Substitutions in a nanobody against a Bacillaceae endospore appendage protein

The target was an endospore appendages core domain-containing protein from Bacillaceae: MASCSDCFDCFNTDTTVSCDFVKDKVCVGWSMPQGVNQDIYVTSGVNVFSSGFVAYDSGAAEFISVTFYNDGTQVGTPLIVYAGGSVSFTATNFTRIEVTVPDSEEGDISSGLVCLTPRYQVNCDAV

The starting nanobody, numbered sequentially along its chain rather than by an antibody scheme, was: DVQLQASGGGSVQAGGSLRLSCVASQNINNFIVLGWYRQVPGSQRERVALIYDDNGDYAGSVEGRFTISRDNAKNSIYLQMNNLKPEDSAVYYCRALNTKSYWGQGTQVTVSS

Modelled complex:
């Protein structure tokens, strides 16, 4: 029996497949005016799964929203991050993360941090 | 432009219930977050409840008593208010937002002891 406890393709017993995964760590500050949306993470042609967090460190808007997309299709439920706080996530099958900062009575710059550990498959070889 | 029409306010005895409605002039799926806020004269508006997709998020003072919901077919959101208290008396405003924030006109809720 192939070792299903250590692999991602436990049901492929006719051909052994060895896959490489990229594991990366990305931490970057984000900064944008209120009343805009902007991608804070974008892949180059791959779907990823990742854990991470988004922090909203400074700004007048009460909260920001964080939406995961697979191209144009929303994946899962948006995260709501209140000012001064952060929200962690585990998300799959996305290609970008978008932050939306709602407009307020007195607009300013909103800023914070995003950190994630994206993982994606790059190669699969029959062995 | 987005127009929001809030209704359903009124006077009720403490312990009673009211259901607020807010009808949007466009598809409410165009907004990331919808919600209800309230304002007592002389104070800032305070958040009561938010809904994003089908998940509700509530202020601590109303948790367990109020329920926010949405009906996409009617372009409407609702606030079911149970076990009302005199401190819940306020003008209630609905809100819809993505990058811009849109507010309803408000509906008065008065809870007498």
């Amino acid at each position: 029996m192939a070792s299903c406890s250590d692999c991602f393709d436990c049901f492929n017993t006719d051909t052994t497949v060895s896959c490489d995964f990229v594991k990366d760590k990305v931490c970057v500050g984000w900064s944008m005016p209120q009343g805009v949306n902007q991608d804070i993470y974008v892949t180059s042609g791959v779907n990823v799964f990742s854990s991470g967090f988004v922090a909203y460190d400074s700004g007048a808007a009460e909260f920001i929203s964080v939406t995961f997309y697979n191209d144009g299709t929303q994946v899962g439920t948006p995260l709501i991050v209140y000012a001064g706080g952060s929200v962690s996530f585990t998300a799959t099958n996305f290609t970008r993360i978008e932050v939306t900062v709602p407009d307020s009575e007195e607009g300013d710059i909103s800023s914070g941090l995003v950190c994630l550990t994206p993982r994606y498959q790059v190669n699969c070889d029959a062995v | 432009d987005v127009q929001l029409q809030a209704s359903g306010g009124g006077s009720v005895q403490a312990g009673g219930s009211l259901r607020l409605s807010c009808v949007a002039s466009q598809n409410i799926n165009n907004f990331i977050v919808l919600g209800w806020y309230r304002q007592v004269p002389g104070s800032q508006r305070e958040r009561v409840a938010l809904i994003y997709d089908d998940n509700g998020d509530y202020a601590g003072s109303v948790e367990g008593r109020f329920t926010i919901s949405r009906d996409n077919a009617k372009n409407s959101i609702y606030l079911q208010m149970n076990n009302l208290k005199p401190e819940d008396s306020a003008v209630y405003y609905c809100r819809a937002l993505n990058t811009k924030s849109y507010w309803g006109q408000g509906t008065q809720v008065t809870v007498s002891s």

Every structure here was predicted, and every binding outcome was computed from those structures rather than measured.

We began with L50Y and D53L, both in the binder's CDR2. With these in place, the target was predicted to be engaged far worse than by the parent, which here was the starting design. L50 had rested against target F63, while D53 had hydrogen-bonded to target Q74 and leaned on T77. The variant had no reliable pose, so we could not say which substitution did the damage. We kept the parent.

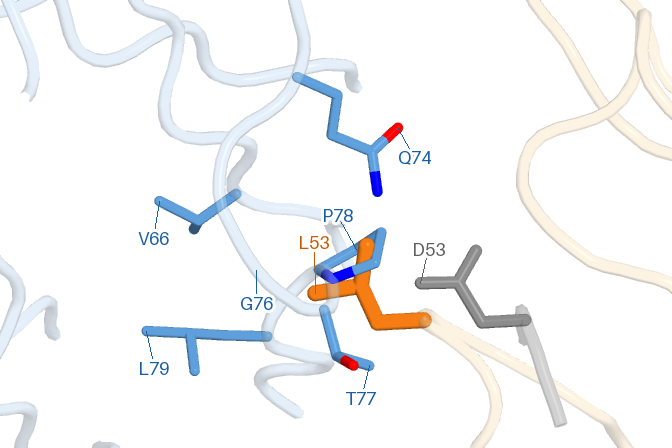
D53L, with the variant laid onto the earlier pose near target Q74, T77 and P78, showing the old side chain in gray, the new one in orange and target residues in blue. Dashes in these pictures mark polar contacts in a single prediction; only those that persist from model to model count as bonds in the text.

For D53G alone, the computed call was that binding went sharply up. Glycine gave up the hydrogen bond to target Q74 and only grazed T77. Binder Y52 also left T77, while framework R47 settled against target E62. Perhaps the aspartate had cost more in crowding or lost hydration than its hydrogen bond repaid, or glycine let the loop bend more comfortably. This design became the parent.

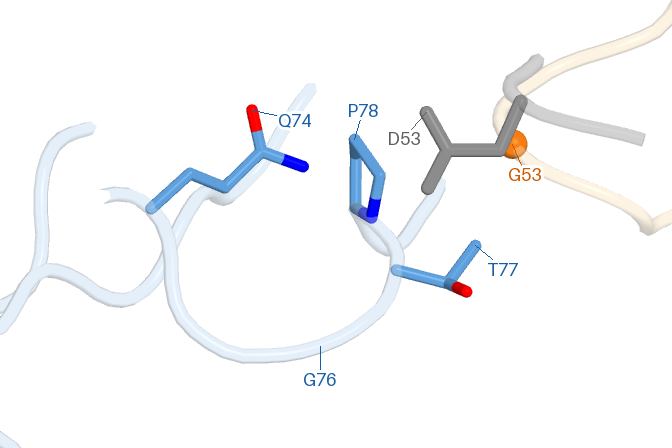
D53G beside target Q74, G76, T77 and P78.

Following L50A, predicted affinity decreased steeply relative to the new parent. Binder L50 had been lying against two aromatic residues of the target, F63 and Y82, and with alanine there the complex could not be placed with confidence. A methyl group was probably too short to reach those rings, which suggested that the leucine was an anchor. L50 stayed.

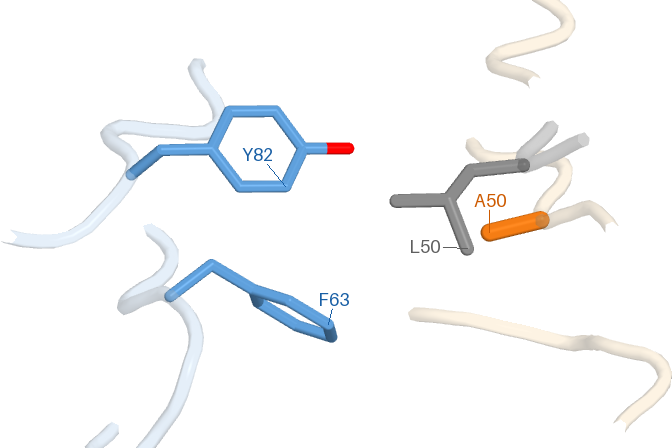
L50A with target F63 and Y82.

S101D, in the binder's CDR3, favored binding in the model. The serine had made a backbone hydrogen bond to target D103, whereas the aspartate hardly met that residue, and binder R47 lost its packing against target E62. These contacts did not explain the gain, and a carboxylate near another carboxylate would not ordinarily help. Still, D101 was carried forward.

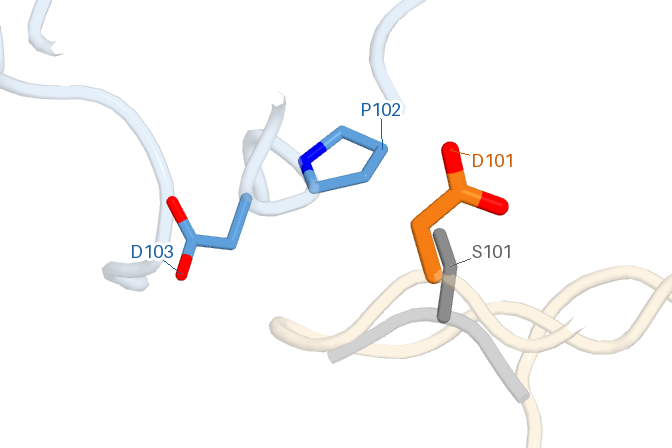
S101D near target P102 and D103.

Together, L50T and N55G greatly lowered predicted binding. Binder L50 had covered target F63 and Y82, while N55 had only brushed target T77 and P78. No dependable pose emerged. Since alanine at position 50 had been so costly, I would suspect the short, polar threonine, though the glycine may have contributed. Neither was kept.

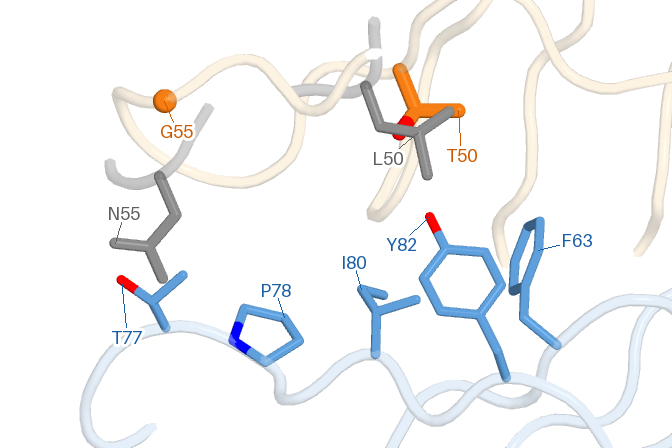
L50T and N55G among target F63, T77, P78, I80 and Y82.

With T99K in place, the modelled binder engaged the target worse than the parent did. In CDR3, T99 had nestled against target G35, V36 and N37 and formed a backbone-to-backbone hydrogen bond with D103. Lysine retained only N37, and binder I32 lost target T100. New contacts from binder D101 to target D103, and from binder R47 to target E62, did not make up for this. The long, charged side chain seemed a poor fit, and the threonine remained.

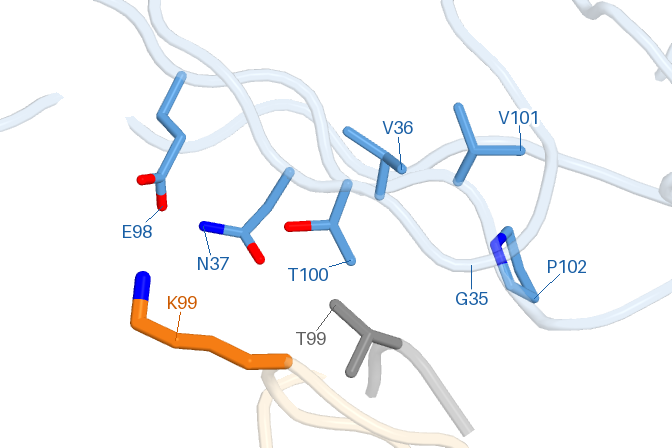
T99K beside target G35, V36, N37 and P102.

The prediction for L50F with Y52V was that binding went far down. In the binder, F50 touched target I80 and Y82 but no longer F63. V52 lay against target T77, P78 and I80, without the backbone hydrogen bond that Y52 had made to T77. In addition, binder R47 lost its salt bridge to target E62, and both R47 and binder D57 let go of target Y82. The pair apparently disturbed the neighboring polar contacts, and it was dropped.

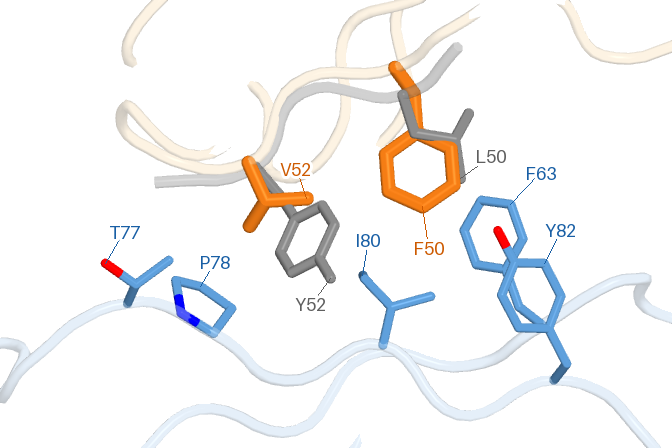
Y52V and L50F among target F63, T77, P78, I80 and Y82.

After T99F, computed affinity fell well below the parent's. The phenylalanine still reached target G35 and V36 and kept the backbone hydrogen bond to D103, losing only N37. That small change hardly accounted for so large a drop. Taken with the lysine result, it hinted that this site preferred a compact side chain, and T99 stayed.

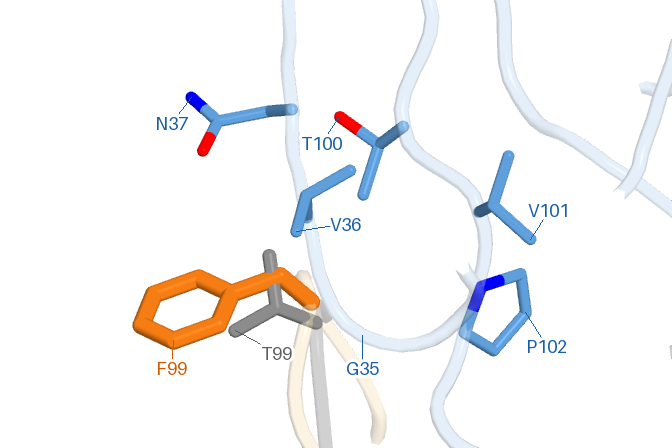
T99F beside target G35, V36, N37 and P102.

Y52L, in CDR2, strongly disfavored predicted binding. Leucine kept the contact with target I80 and added P78, but the backbone hydrogen bond to T77 disappeared. Being hydrophobic was evidently not enough here, and a flat aromatic ring may have seated the loop in a way that a branched side chain could not. The parent stood.

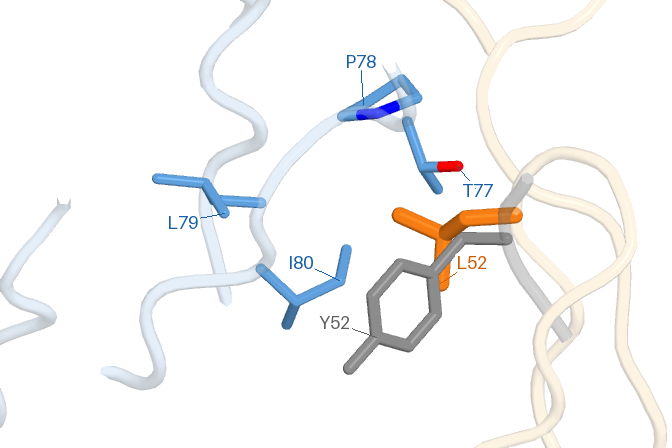
Y52L with target T77, P78, L79 and I80.

G56K and L97V, made together, raised predicted binding. Binder position 56 had no lasting contact with the target as either glycine or lysine, and V97 sat against target F63 and P102 just as the leucine had. The gains were elsewhere: binder Y52 reached target L79, binder N55 hydrogen-bonded to the backbone of target P78, and binder R95 came to rest on target F63. The smaller valine may have allowed a closer approach, or the lysine may have reshaped CDR2, but neither could be credited alone. Both entered the parent.

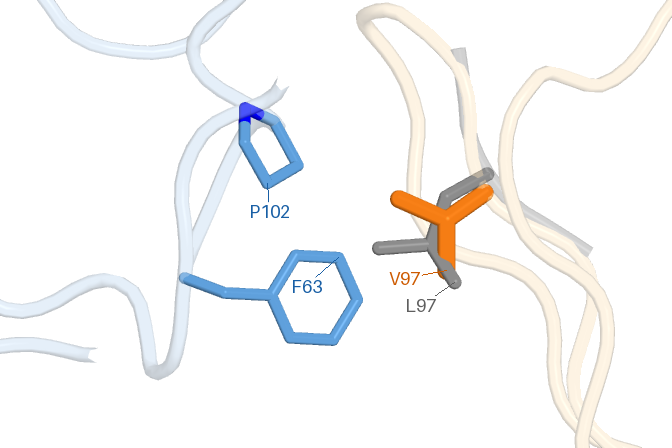
L97V with target F63 and P102.

With V33L in CDR1, the target was expected to be engaged far worse than by the parent. Binder V33 had been packed against target F63, and the leucine variant yielded no trustworthy pose. The substitution added just one carbon and moved the branch point, so I inferred that space beside this ring was tight. We retained the valine.

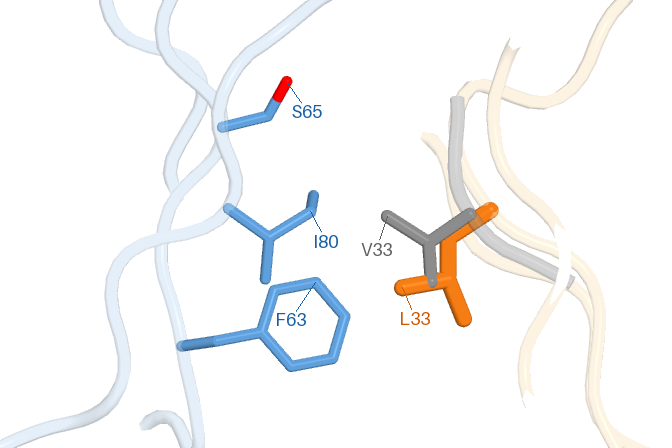
V33L near target F63, S65 and I80.

For N98V, the model's call was that binding went steeply down. The CDR3 asparagine had only skimmed target T100 and P102, and valine skimmed T100 alone. Farther away, binder I32 lost target S65, binder Y52 lost target L79, and a backbone hydrogen bond between binder D54 and target T77 vanished. N98 may therefore have mattered by shaping its loop, despite touching so little. It was kept.

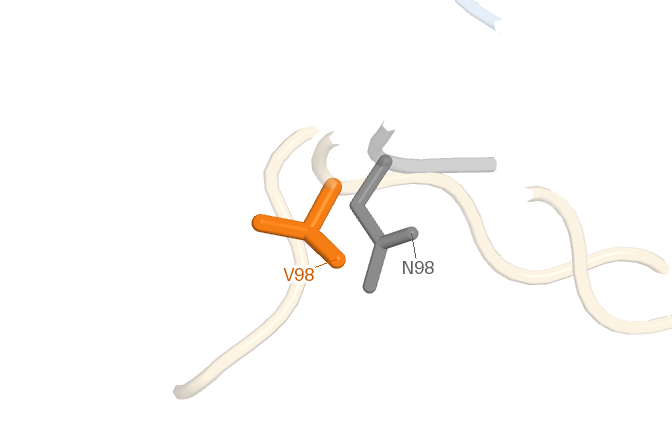
N98V, with no target residue close enough to be drawn.

Following V33Y and V97N, predicted affinity decreased greatly. Both binder valines had lain against target F63, with V97 also meeting P102, and the variant had no convincing pose. Tyrosine brought bulk where even leucine had been poorly tolerated, and asparagine put a polar amide on a hydrophobic patch. Either could have been responsible, and the parent was unchanged.

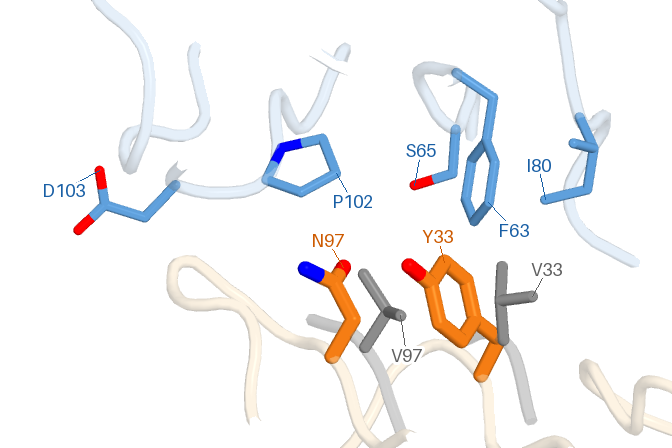
V33Y and V97N among target F63, S65, I80 and P102.

D101S, which restored the binder's original serine, had an essentially neutral influence on computed binding. Both side chains made only glancing contact with target D103. Whatever advantage the aspartate had offered earlier was not apparent in this background, so the position looked peripheral. With nothing gained, D101 remained.

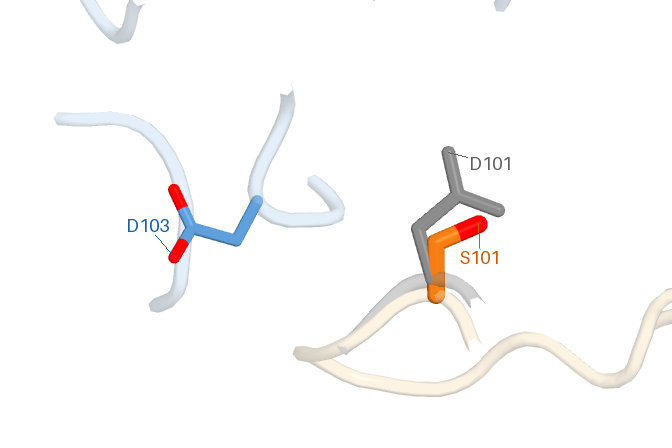
D101S beside target D103.

Y52F kept predicted binding about steady. Phenylalanine lay against target L79 and I80 as tyrosine had, and binder R47 picked up a hydrogen bond to target Y82. Set beside the leucine result, this suggested that the ring mattered and the hydroxyl was dispensable. The parent kept its tyrosine.

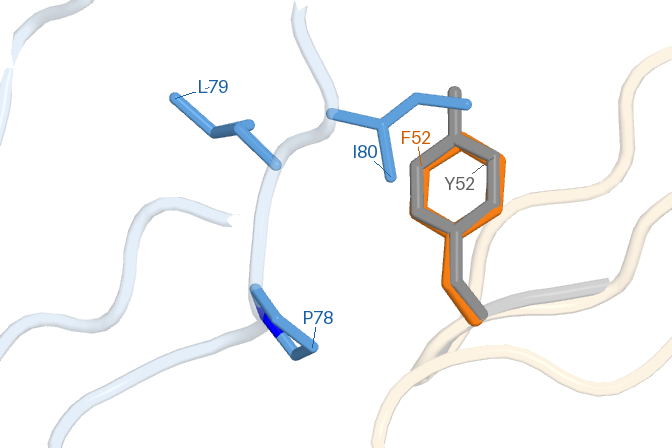
Y52F with target P78, L79 and I80.

With L50I and R95E in place, modelled engagement of the target was far worse than the parent's. Isoleucine lost target F63 and scarcely reached Y82. In CDR3, R95 had formed a salt bridge with target E62 and leaned on F63, whereas glutamate made no stable contact. Binder Y52, D54 and N55 also lost contacts along target T77 to L79. Repulsion from E62 and poorer packing at position 50 were both plausible causes, and neither substitution was adopted.

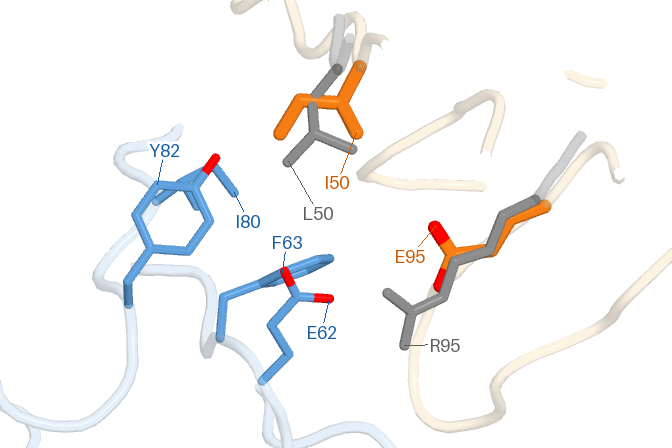
L50I and R95E among target E62, F63, I80 and Y82.

The computed verdict on Y52S with T99Q was that binding went far down. Binder S52 held on to target I80 but lost L79. Binder Q99 touched only target N37, giving up G35, V36 and the backbone bond to D103. The hydrogen bonds from binder D54 and N55 went too. Losing the ring and lengthening residue 99 each echoed an earlier setback, although their shares could not be separated. We stayed with the parent.

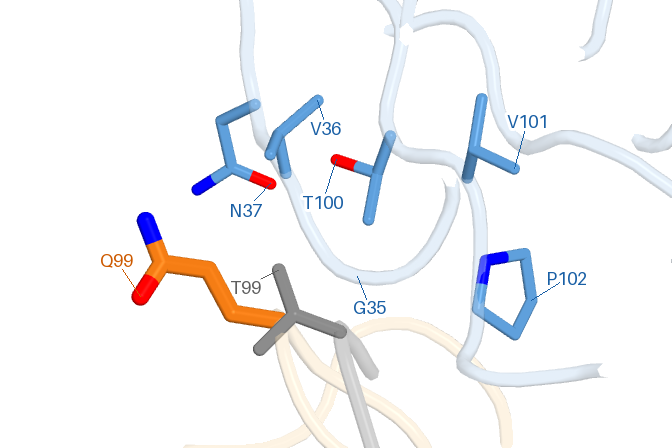
T99Q beside target G35, V36, N37 and P102.

After G53P, predicted affinity dropped far below the parent's. Proline actually pressed more closely on target T77 and P78 than glycine had. However, binder Y52 lost target L79, and binder D54 and N55 lost their hydrogen bonds to target T77 and P78. The rigid ring probably denied CDR2 the shape those contacts required, so glycine remained.

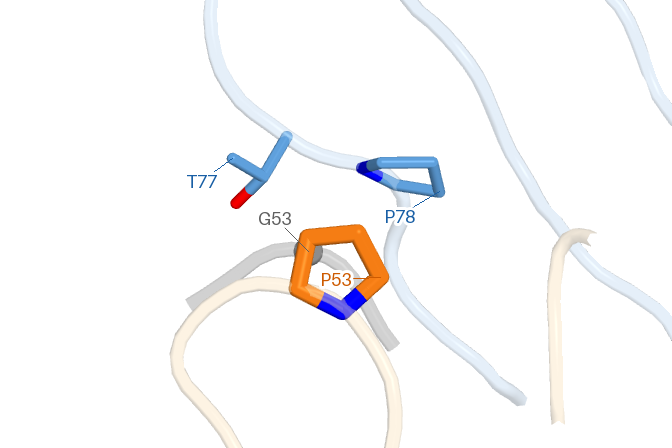
G53P beside target T77 and P78.

I32M, in CDR1, disfavored binding in the prediction. Isoleucine had spanned target S65, P78 and T100, while methionine kept only S65. A branched side chain seemed to fill this spot better than a long, flexible one, and I32 stayed.

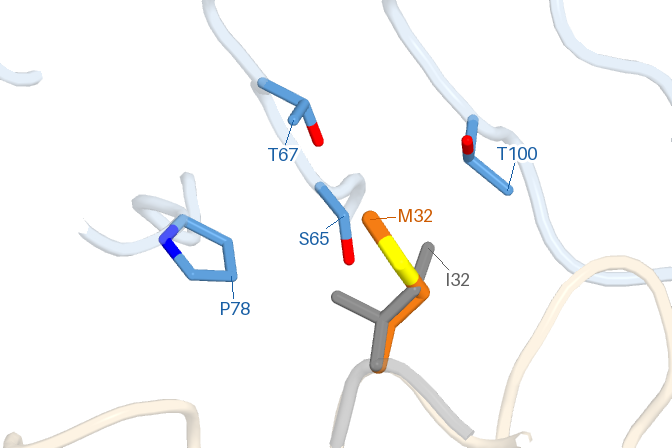
I32M among target S65, T67, P78 and T100.

The best design overall thus carried D53G, G56K, L97V and S101D. It had a confidently modelled interface and was predicted to bind far better than the starting nanobody.

Its sequence was: DVQLQASGGGSVQAGGSLRLSCVASQNINNFIVLGWYRQVPGSQRERVALIYGDNKDYAGSVEGRFTISRDNAKNSIYLQMNNLKPEDSAVYYCRAVNTKDYWGQGTQVTVSS

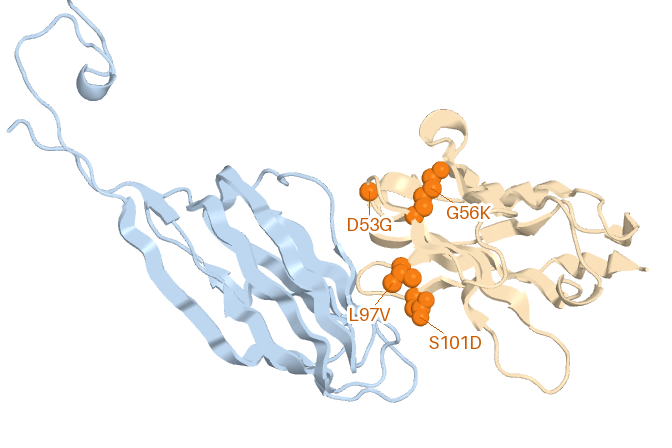
The whole final complex, with the target in pale blue, the binder in pale orange and the side chains that differ from the start as orange spheres.

So what did this target want? Around target F63, the predictions favored closely fitted aliphatic side chains on the binder: valine at 33, leucine at 50, which also reached target Y82, and valine at 97, though that came only with K56. Beside them, binder R47 and R95 formed salt bridges with target E62, binder Y37 hydrogen-bonded to it, and binder D57 hydrogen-bonded to target Y82. These polar contacts looked worth preserving, although none was tested alone.

Along target T77 to I80, the predictions favored an aromatic ring at binder position 52 and glycine at 53, with D54 and N55 supplying hydrogen bonds. Elsewhere on the binder they favored isoleucine at 32, asparagine at 98 and a compact threonine at 99, while 101 accepted serine or aspartate. They argued against shrinking residue 50, enlarging 33 or 99, removing the ring at 52, stiffening 53 with proline and, less certainly, placing a negative charge opposite target E62.